# Designing a minibinder for a Ruminococcus DUF1934 protein

The surface covered by the binder was mostly β-strand, with hydrophobic side chains bordered by a glutamate-rich strand edge, several loops and a short helix. It belonged to a DUF1934 domain-containing protein from Ruminococcus sp.

Target sequence: MKENVIIRMFSVQYENGEKTESELLTEGFFRKKGNLVNISYSDTEATGFEGSETSVTVRKDEYASIIRKGTSNSNLILERDKKHHCYYSTPFGGMNIGIFTHAIRNELTDDGGTLYMKYTVDINSAFVSDNEIELTITPKI

Starting 88-residue binder: SKKEEVREKIEEILEILSDPSKDFSRSLIRKLEDFAKRILDPDKAAKVIVALTIIGLNVYAGLRFALRVLAEEFGIEFPLDFRRRRRR

Predicted structure:
Amino acid sequence: MKENVIIRMFSVQYENGEKTESELLTEGFFRKKGNLVNISYSDTEATGFEGSETSVTVRKDEYASIIRKGTSNSNLILERDKKHHCYYSTPFGGMNIGIFTHAIRNELTDDGGTLYMKYTVDINSAFVSDNEIELTITPKI
Amino acid sequence: SKKEEVREKIEEILEILSDPSKDFSRSLIRKLEDFAKRILDPDKAAKVIVALTIIGLNVYAGLRFALRVLAEEFGIEFPLDFRRRRRR
Repeated sequence: MKENVIIRMFSVQYENGEKTESELLTEGFFRKKGNLVNISYSDTEATGFEGSETSVTVRKDEYASIIRKGTSNSNLILERDKKHHCYYSTPFGGMNIGIFTHAIRNELTDDGGTLYMKYTVDINSAFVSDNEIELTITPKI
Repeated sequence: SKKEEVREKIEEILEILSDPSKDFSRSLIRKLEDFAKRILDPDKAAKVIVALTIIGLNVYAGLRFALRVLAEEFGIEFPLDFRRRRRR
């Protein structure tokens, strides 16, 4: 199956007044059916997860998931104004990852557009970062 | 010393982060994870490894967290603000 979109991934992370920005472009797949949107792409060395595939699913402005499978595995659940937890087992014990989602703004149409997500991550209730992600989806010609 | 070894690791990572033409390959990330396992106590090492795996669409938030943990644990002061842009 051939990629049908260009995905611009803009991310910002904040911690103690310090800021990290990144911007990446890649090719991928975009599907919209009703209120459900799926965006997927192969990770590269530029994302740091080469050998993985990432899938972002969004429903309205209410819910999103970011699932990565392959050489790196992750499952983030974002629900507007709510906190989700996932548990990771490590050789050193279990870690509870908290994701509180402040905003989801889904401006994706059949022709692409933008998706914005803002969330806070903690590990065992210890703050890690405030995160903003903006995906810009443009059809390939 | 451990402190000097950590300083050298932090400088290595910052050098790569400051060059938008360079990437953090899987092998480099794995080496950082192995370094963290060796140099940090188990609780901190586990947090670093998880952060490198699960935060966001790319590894940079986890890298920032890893650098902070290393720098604070060993009393090393480095600027931690950085910007990465890759187009093409």

All structures and effects on binding were computed rather than measured. Each design introduced two substitutions into the running best, initially the starting binder.

## Design 1

The p.Phe82Tyr and p.Arg83Leu variant was predicted to be indistinguishable from the running best and was set aside. In the binder's strand, Tyr82 lost phenylalanine's backbone hydrogen bond to target Glu21. Leu83 exchanged a salt bridge with that glutamate for packing on target Thr20, suggesting that the charge pair was dispensable.

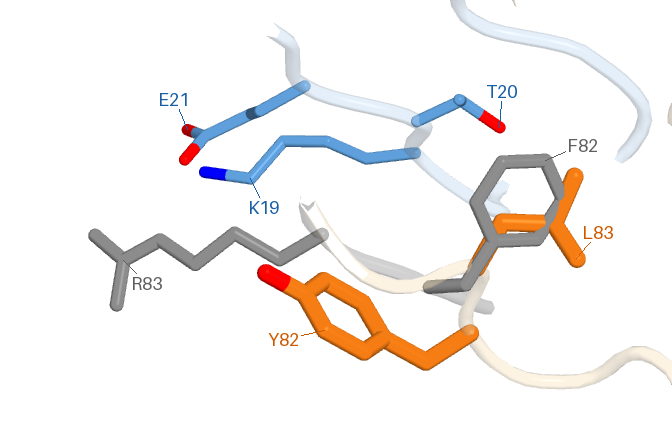
The p.Phe82Tyr and p.Arg83Leu substitutions beside target Lys19, Thr20 and Glu21, with old side chains gray, new ones orange and target residues blue. Dashes in these pictures mark polar contacts in a single prediction; some don't hold up in repeat predictions, and the text doesn't count them.

## Design 2

With p.Phe24Leu and p.Phe65Tyr, the binder was expected to bind more strongly, and it became the running best. Loop residue 24 still only grazed target Glu45 and Gly48, while Tyr65 in helix 4 rested on target Val128 as phenylalanine had. These contacts did not explain the gain.

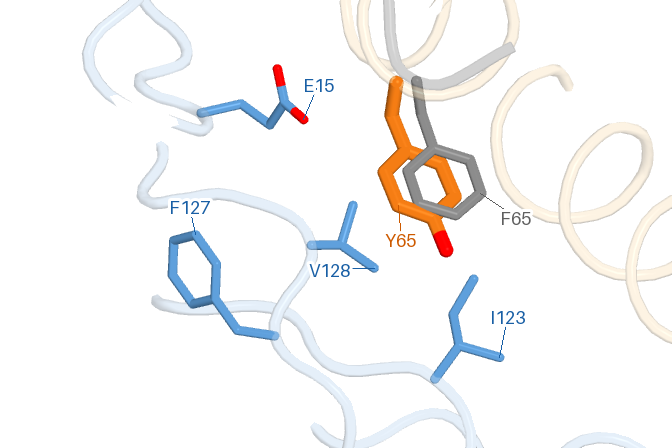
The p.Phe65Tyr substitution with target Glu15, Ile123, Phe127 and Val128.

## Design 3

The p.Ile54Ala and p.Arg64Gln variant was a better binder in the model, and both substitutions were carried forward. Loop residue Ile54 had touched target Ser74, Tyr88 and Ile97; alanine retained only Tyr88. In helix 4, Gln64 replaced a salt bridge to target Glu18 with a hydrogen bond to its backbone, and also packed on target Thr20. Either relief of crowding or the new polar contact might have helped.

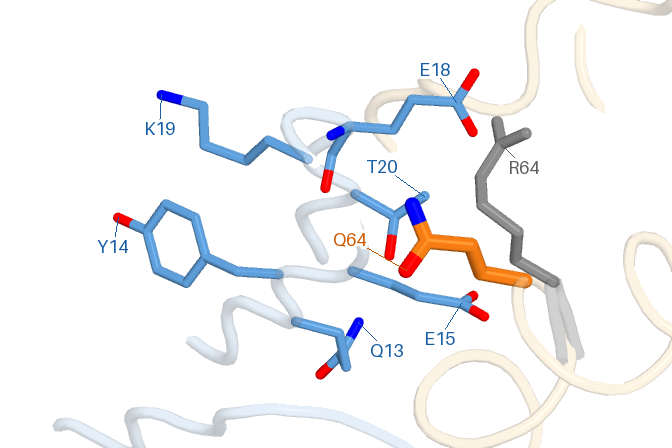
The p.Arg64Gln substitution with target Glu15, Glu18 and Thr20.

## Design 4

Combining p.Ala54Tyr and p.Arg86Leu probably loosened binding, so neither was kept. Tyr54 reached beyond target Tyr88 to Asn73, Ser74 and Ile97, but binder Thr53 lost its packing on Tyr88. In the strand, Leu86 lacked arginine's backbone bond to target Leu25. Crowding at position 54 would fit design 3, although poorer strand pairing was also plausible.

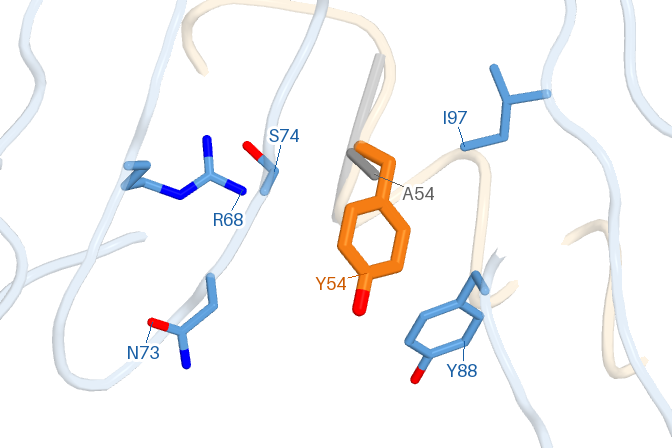
The p.Ala54Tyr substitution with target Asn73, Ser74, Tyr88 and Ile97.

## Design 5

A binder carrying p.Pro42Asn and p.Arg88Asn was predicted to bind as strongly as the running best, which stayed in place. Asn42 in helix 3 lay against target Phe92 as proline had, and the terminal residue still only brushed target Leu25. Neither position appeared demanding.

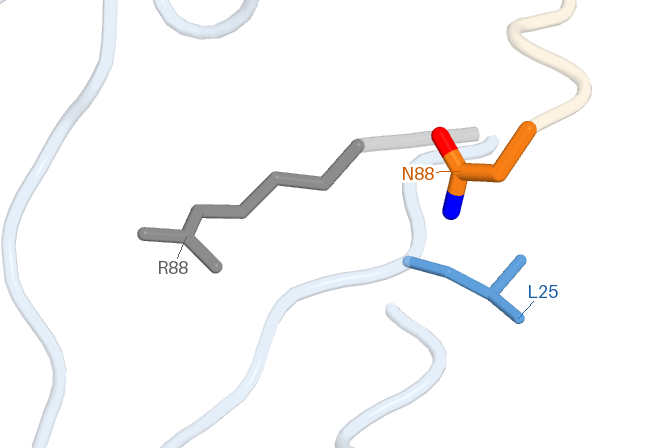
The p.Arg88Asn substitution near target Leu25, with the old binder superimposed on the new pose.

## Design 6

The p.Ala61Met and p.Arg88Asn variant was computed to be as good a binder as the running best and was not adopted. In helix 4, methionine extended alanine's contact with target Gln13 to Ser11, Asn131 and Ile133. Asn88 gained backbone pairing with target Leu25. There seemed to be room at position 61, but little reward for filling it.

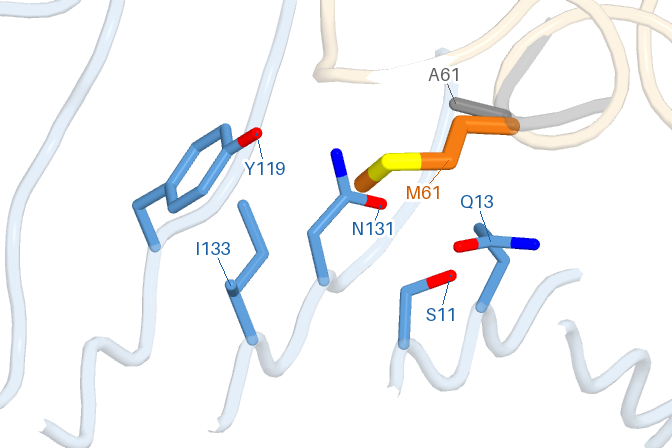
The p.Ala61Met substitution with target Ser11, Gln13, Asn131 and Ile133.

## Design 7

Introducing p.Leu57His and p.Arg85Lys probably weakened binding, and the pair was discarded. Loop residue Leu57 had nestled against target Met9, Ile66 and Ile133; histidine lost Ile66. Lys85 preserved the strand's salt bridge to target Glu23, making a polar ring in a hydrophobic pocket the likelier cause.

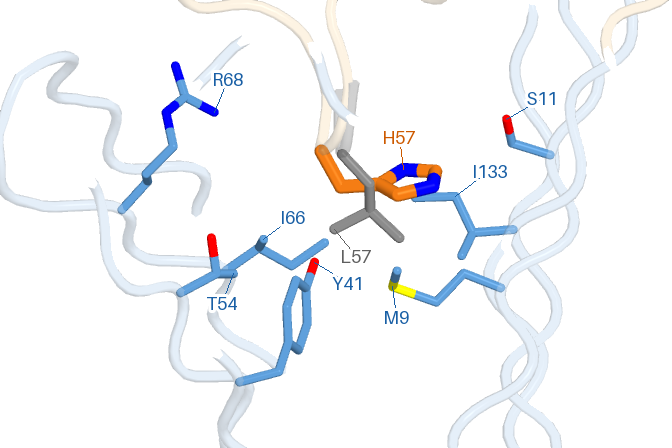
The p.Leu57His substitution with target Met9, Ile66 and Ile133.

## Design 8

With p.Asp23Pro and p.Phe82Ser, the binder was expected to bind more weakly and was dropped. Pro23 removed a loop charge near target Glu45 but lost contact with target Ala46. Ser82 gave up packing on target Thr20 and backbone bonds to Lys19 and Glu21. Tyrosine had been tolerated despite similar losses, so a large ring may have mattered in ways these contacts did not capture.

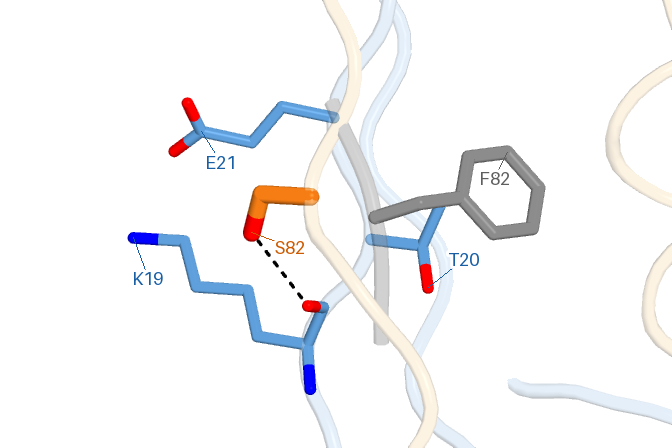
The p.Phe82Ser substitution with target Lys19, Thr20 and Glu21.

## Design 9

The p.Asp43Glu and p.Ala46Arg variant was a far worse binder in the model and was rejected. No reliable bound arrangement emerged, leaving its contacts unknown. In helix 3, Asp43 had scarcely reached the target, whereas Ala46 had fitted against target Thr90, Phe92 and Met95. A long, charged arginine probably could not occupy that snug site.

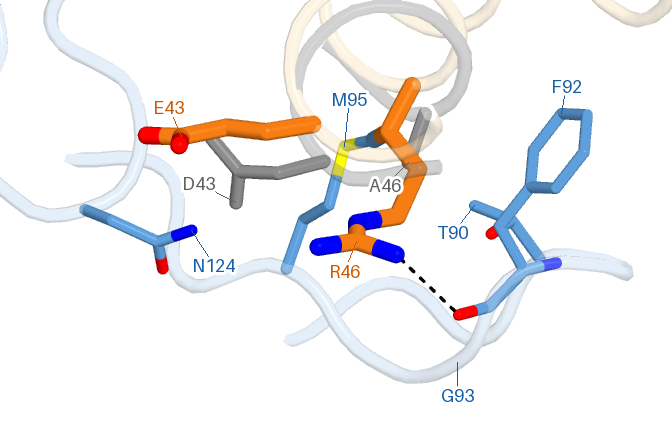
The p.Ala46Arg and p.Asp43Glu substitutions with target Thr90, Phe92, Met95 and Asn124.

## Design 10

Pairing p.Val50Ile with p.Phe78Lys made no clear predicted difference, and the running best stood. Ile50 in helix 3 kept valine's contacts with target Tyr88, Met95, Ile97 and Ile123 and added Thr90, suggesting that either branched side chain suited this patch. Loop residue 78 went from grazing target Glu18 to having no persistent contact.

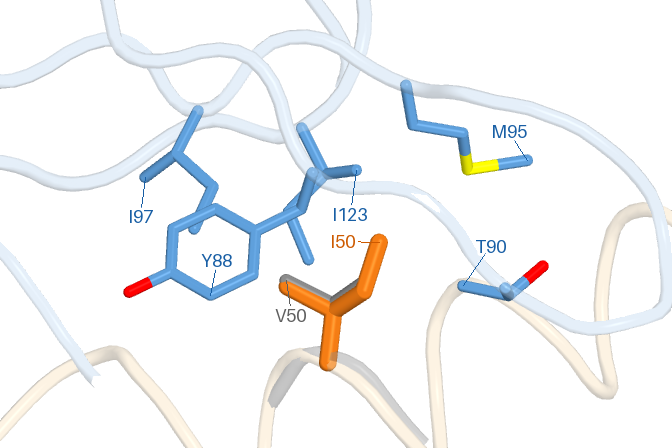
The p.Val50Ile substitution with target Tyr88, Thr90, Met95, Ile97 and Ile123.

## Design 11

A binder carrying p.Ile55Phe and p.Ala61Leu was predicted to bind more weakly and was not retained. In the loop, Phe55 spread from target Val121 onto Ile123 and Val128, while Leu61 reached target Ser11, Asn131 and Ile133. However, binder Val50 lost target Ile123, and binder Leu57 lost target Met9. The added bulk may have displaced these neighbors.

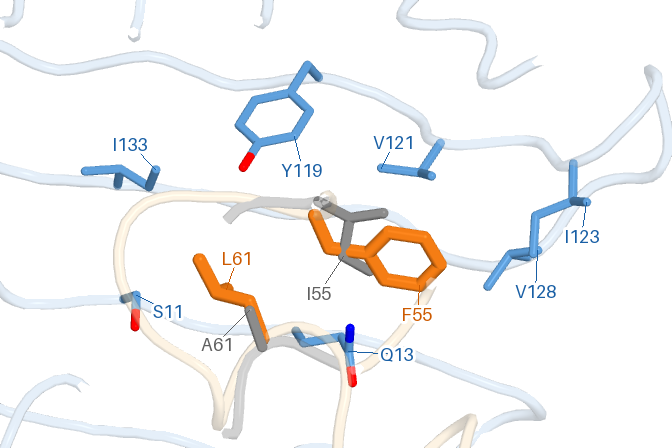
The p.Ile55Phe and p.Ala61Leu substitutions with target Ser11, Val121, Ile123, Val128 and Ile133.

## Design 12

The p.Ile55Asp and p.Arg68Asn variant was computed to be a far worse binder and was discarded. Asp55 hydrogen-bonded to target Ser129 but lost the backbone bond to target Tyr119 and brought negative charge near target Glu15. In helix 4, Asn68 abandoned arginine's salt bridges to target Glu15 and Glu18. Both substitutions plausibly worsened the charge match with this acidic region.

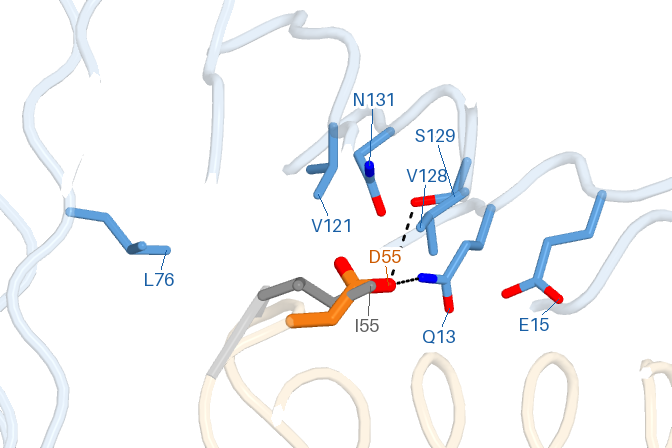
The p.Ile55Asp substitution with target Glu15, Val121 and Ser129.

## Design 13

Together, p.Gly56Gln and p.Arg88Asn gave much looser predicted binding, and neither was kept. Glycine had made only glancing contacts; Gln56 hydrogen-bonded to target Arg68 and Ser74. Meanwhile, binder Ile55 lost its bond to target Tyr119, and binder Leu57 lost target Met9. Asn88 gained bonds around target Leu25 and had been tolerated twice, so distortion of the loop by glutamine was the likelier explanation.

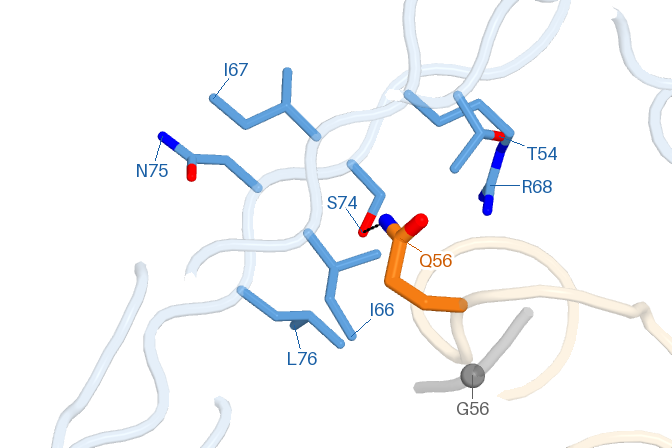
The p.Gly56Gln substitution with target Arg68, Ser74 and Leu76.

## Design 14

With p.Arg26His and p.Gln64Asp, the binder was expected to bind more weakly and was set aside. In helix 2, His26 largely lost arginine's packing on target Thr71. Asp64 forfeited glutamine's contacts with target Glu18 and Thr20 and approached target Glu15, where repulsion was likely. Binder Phe82 also lost its backbone pairing.

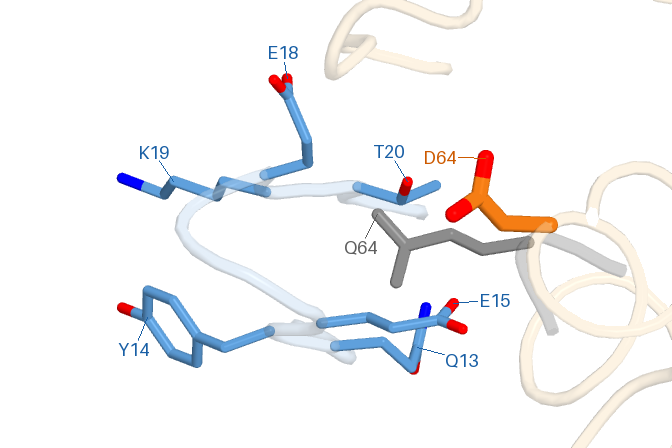
The p.Gln64Asp substitution with target Glu15, Glu18 and Thr20.

## Design 15

The p.Arg26Asn and p.Ala51Tyr variant was a worse binder in the model and was dropped. Asn26, like histidine, failed to pack on target Thr71. In helix 3, Ala51 had only skimmed target Ile123; tyrosine pressed on it and on Val128, while binder Val50 and Thr53 lost target Tyr88. Shorter reach at position 26 or crowding at 51 could have been responsible.

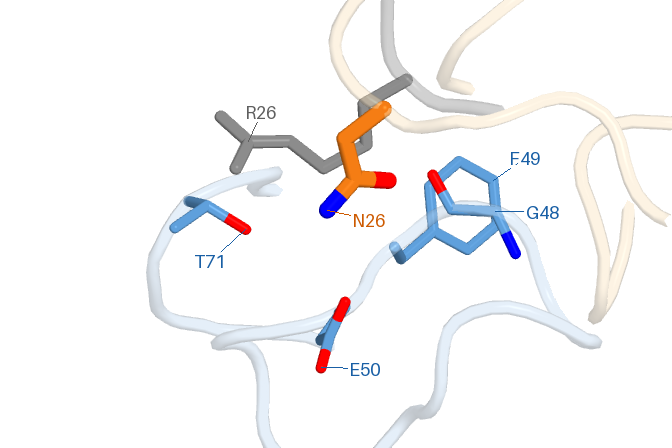
The p.Arg26Asn substitution with target Gly48, Phe49, Glu50 and Thr71.

## Design 16

The p.Asp23Phe and p.Arg85Asn variant was probably indistinguishable from the running best and was not adopted. Phe23 kept aspartate's packing on target Glu45 and Ala46 without the like charge, while Asn85 lost the salt bridge to target Glu23. Either both effects were small or they cancelled.

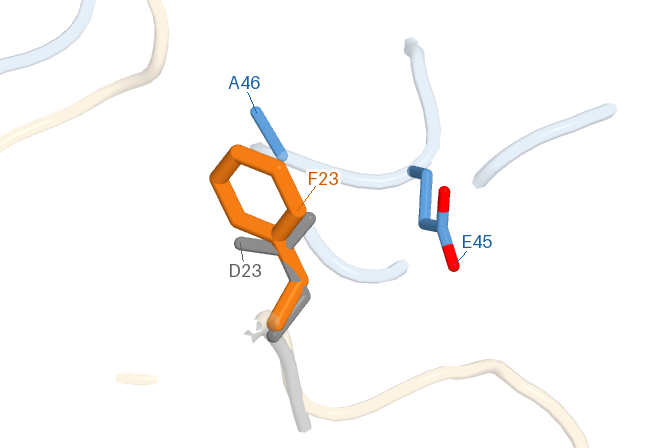
The p.Asp23Phe substitution with target Glu45 and Ala46.

## The final binder

Design 3 was the best overall, carrying p.Phe24Leu, p.Ile54Ala, p.Arg64Gln and p.Phe65Tyr. It was predicted to bind far better than the starting binder, with a confidently modelled interface.

Final sequence: SKKEEVREKIEEILEILSDPSKDLSRSLIRKLEDFAKRILDPDKAAKVIVALTAIGLNVYAGLQYALRVLAEEFGIEFPLDFRRRRRR

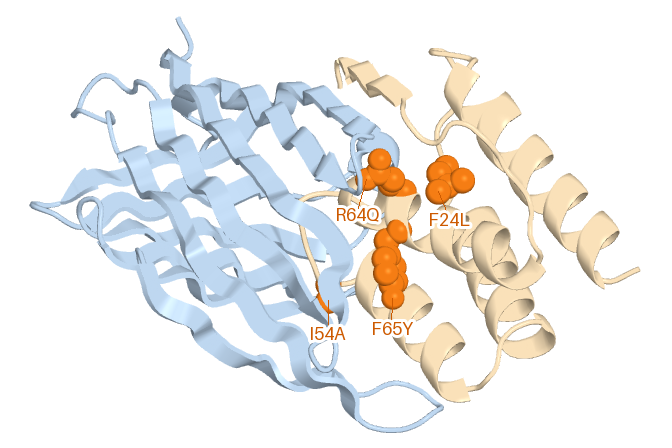
The final complex, with the target pale blue, the binder pale orange and substituted side chains as orange spheres.

## What the predictions favored

Because substitutions came in pairs, preferences at single positions remained inferences. The predictions favored a closely fitted hydrophobic center: small binder Ala46 against target Phe92 and Met95, valine or isoleucine at 50 over target Tyr88 and Ile97, and alanine at 51. The following loop fared best with Ala54, Ile55 against target Val121, Gly56, and Leu57 against target Met9, Ile66 and Ile133.

Around this center, the favored binder placed neutral Gln64 and positive Arg68 by target Glu15 and Glu18, Tyr65 on target Val128, and long Arg26 on target Thr71. Its strand at 82–86 paired with the target's edge from Lys19 to Leu25, preferably with an aromatic residue at 82. The salt bridges from binder positions 83 and 85 appeared less important.

The predictions argued against bulk at binder positions 46, 51 and 54–56, a polar residue at 57, and negative charge near target Glu15. Added contacts often brought no predicted gain, particularly when neighboring residues lost theirs.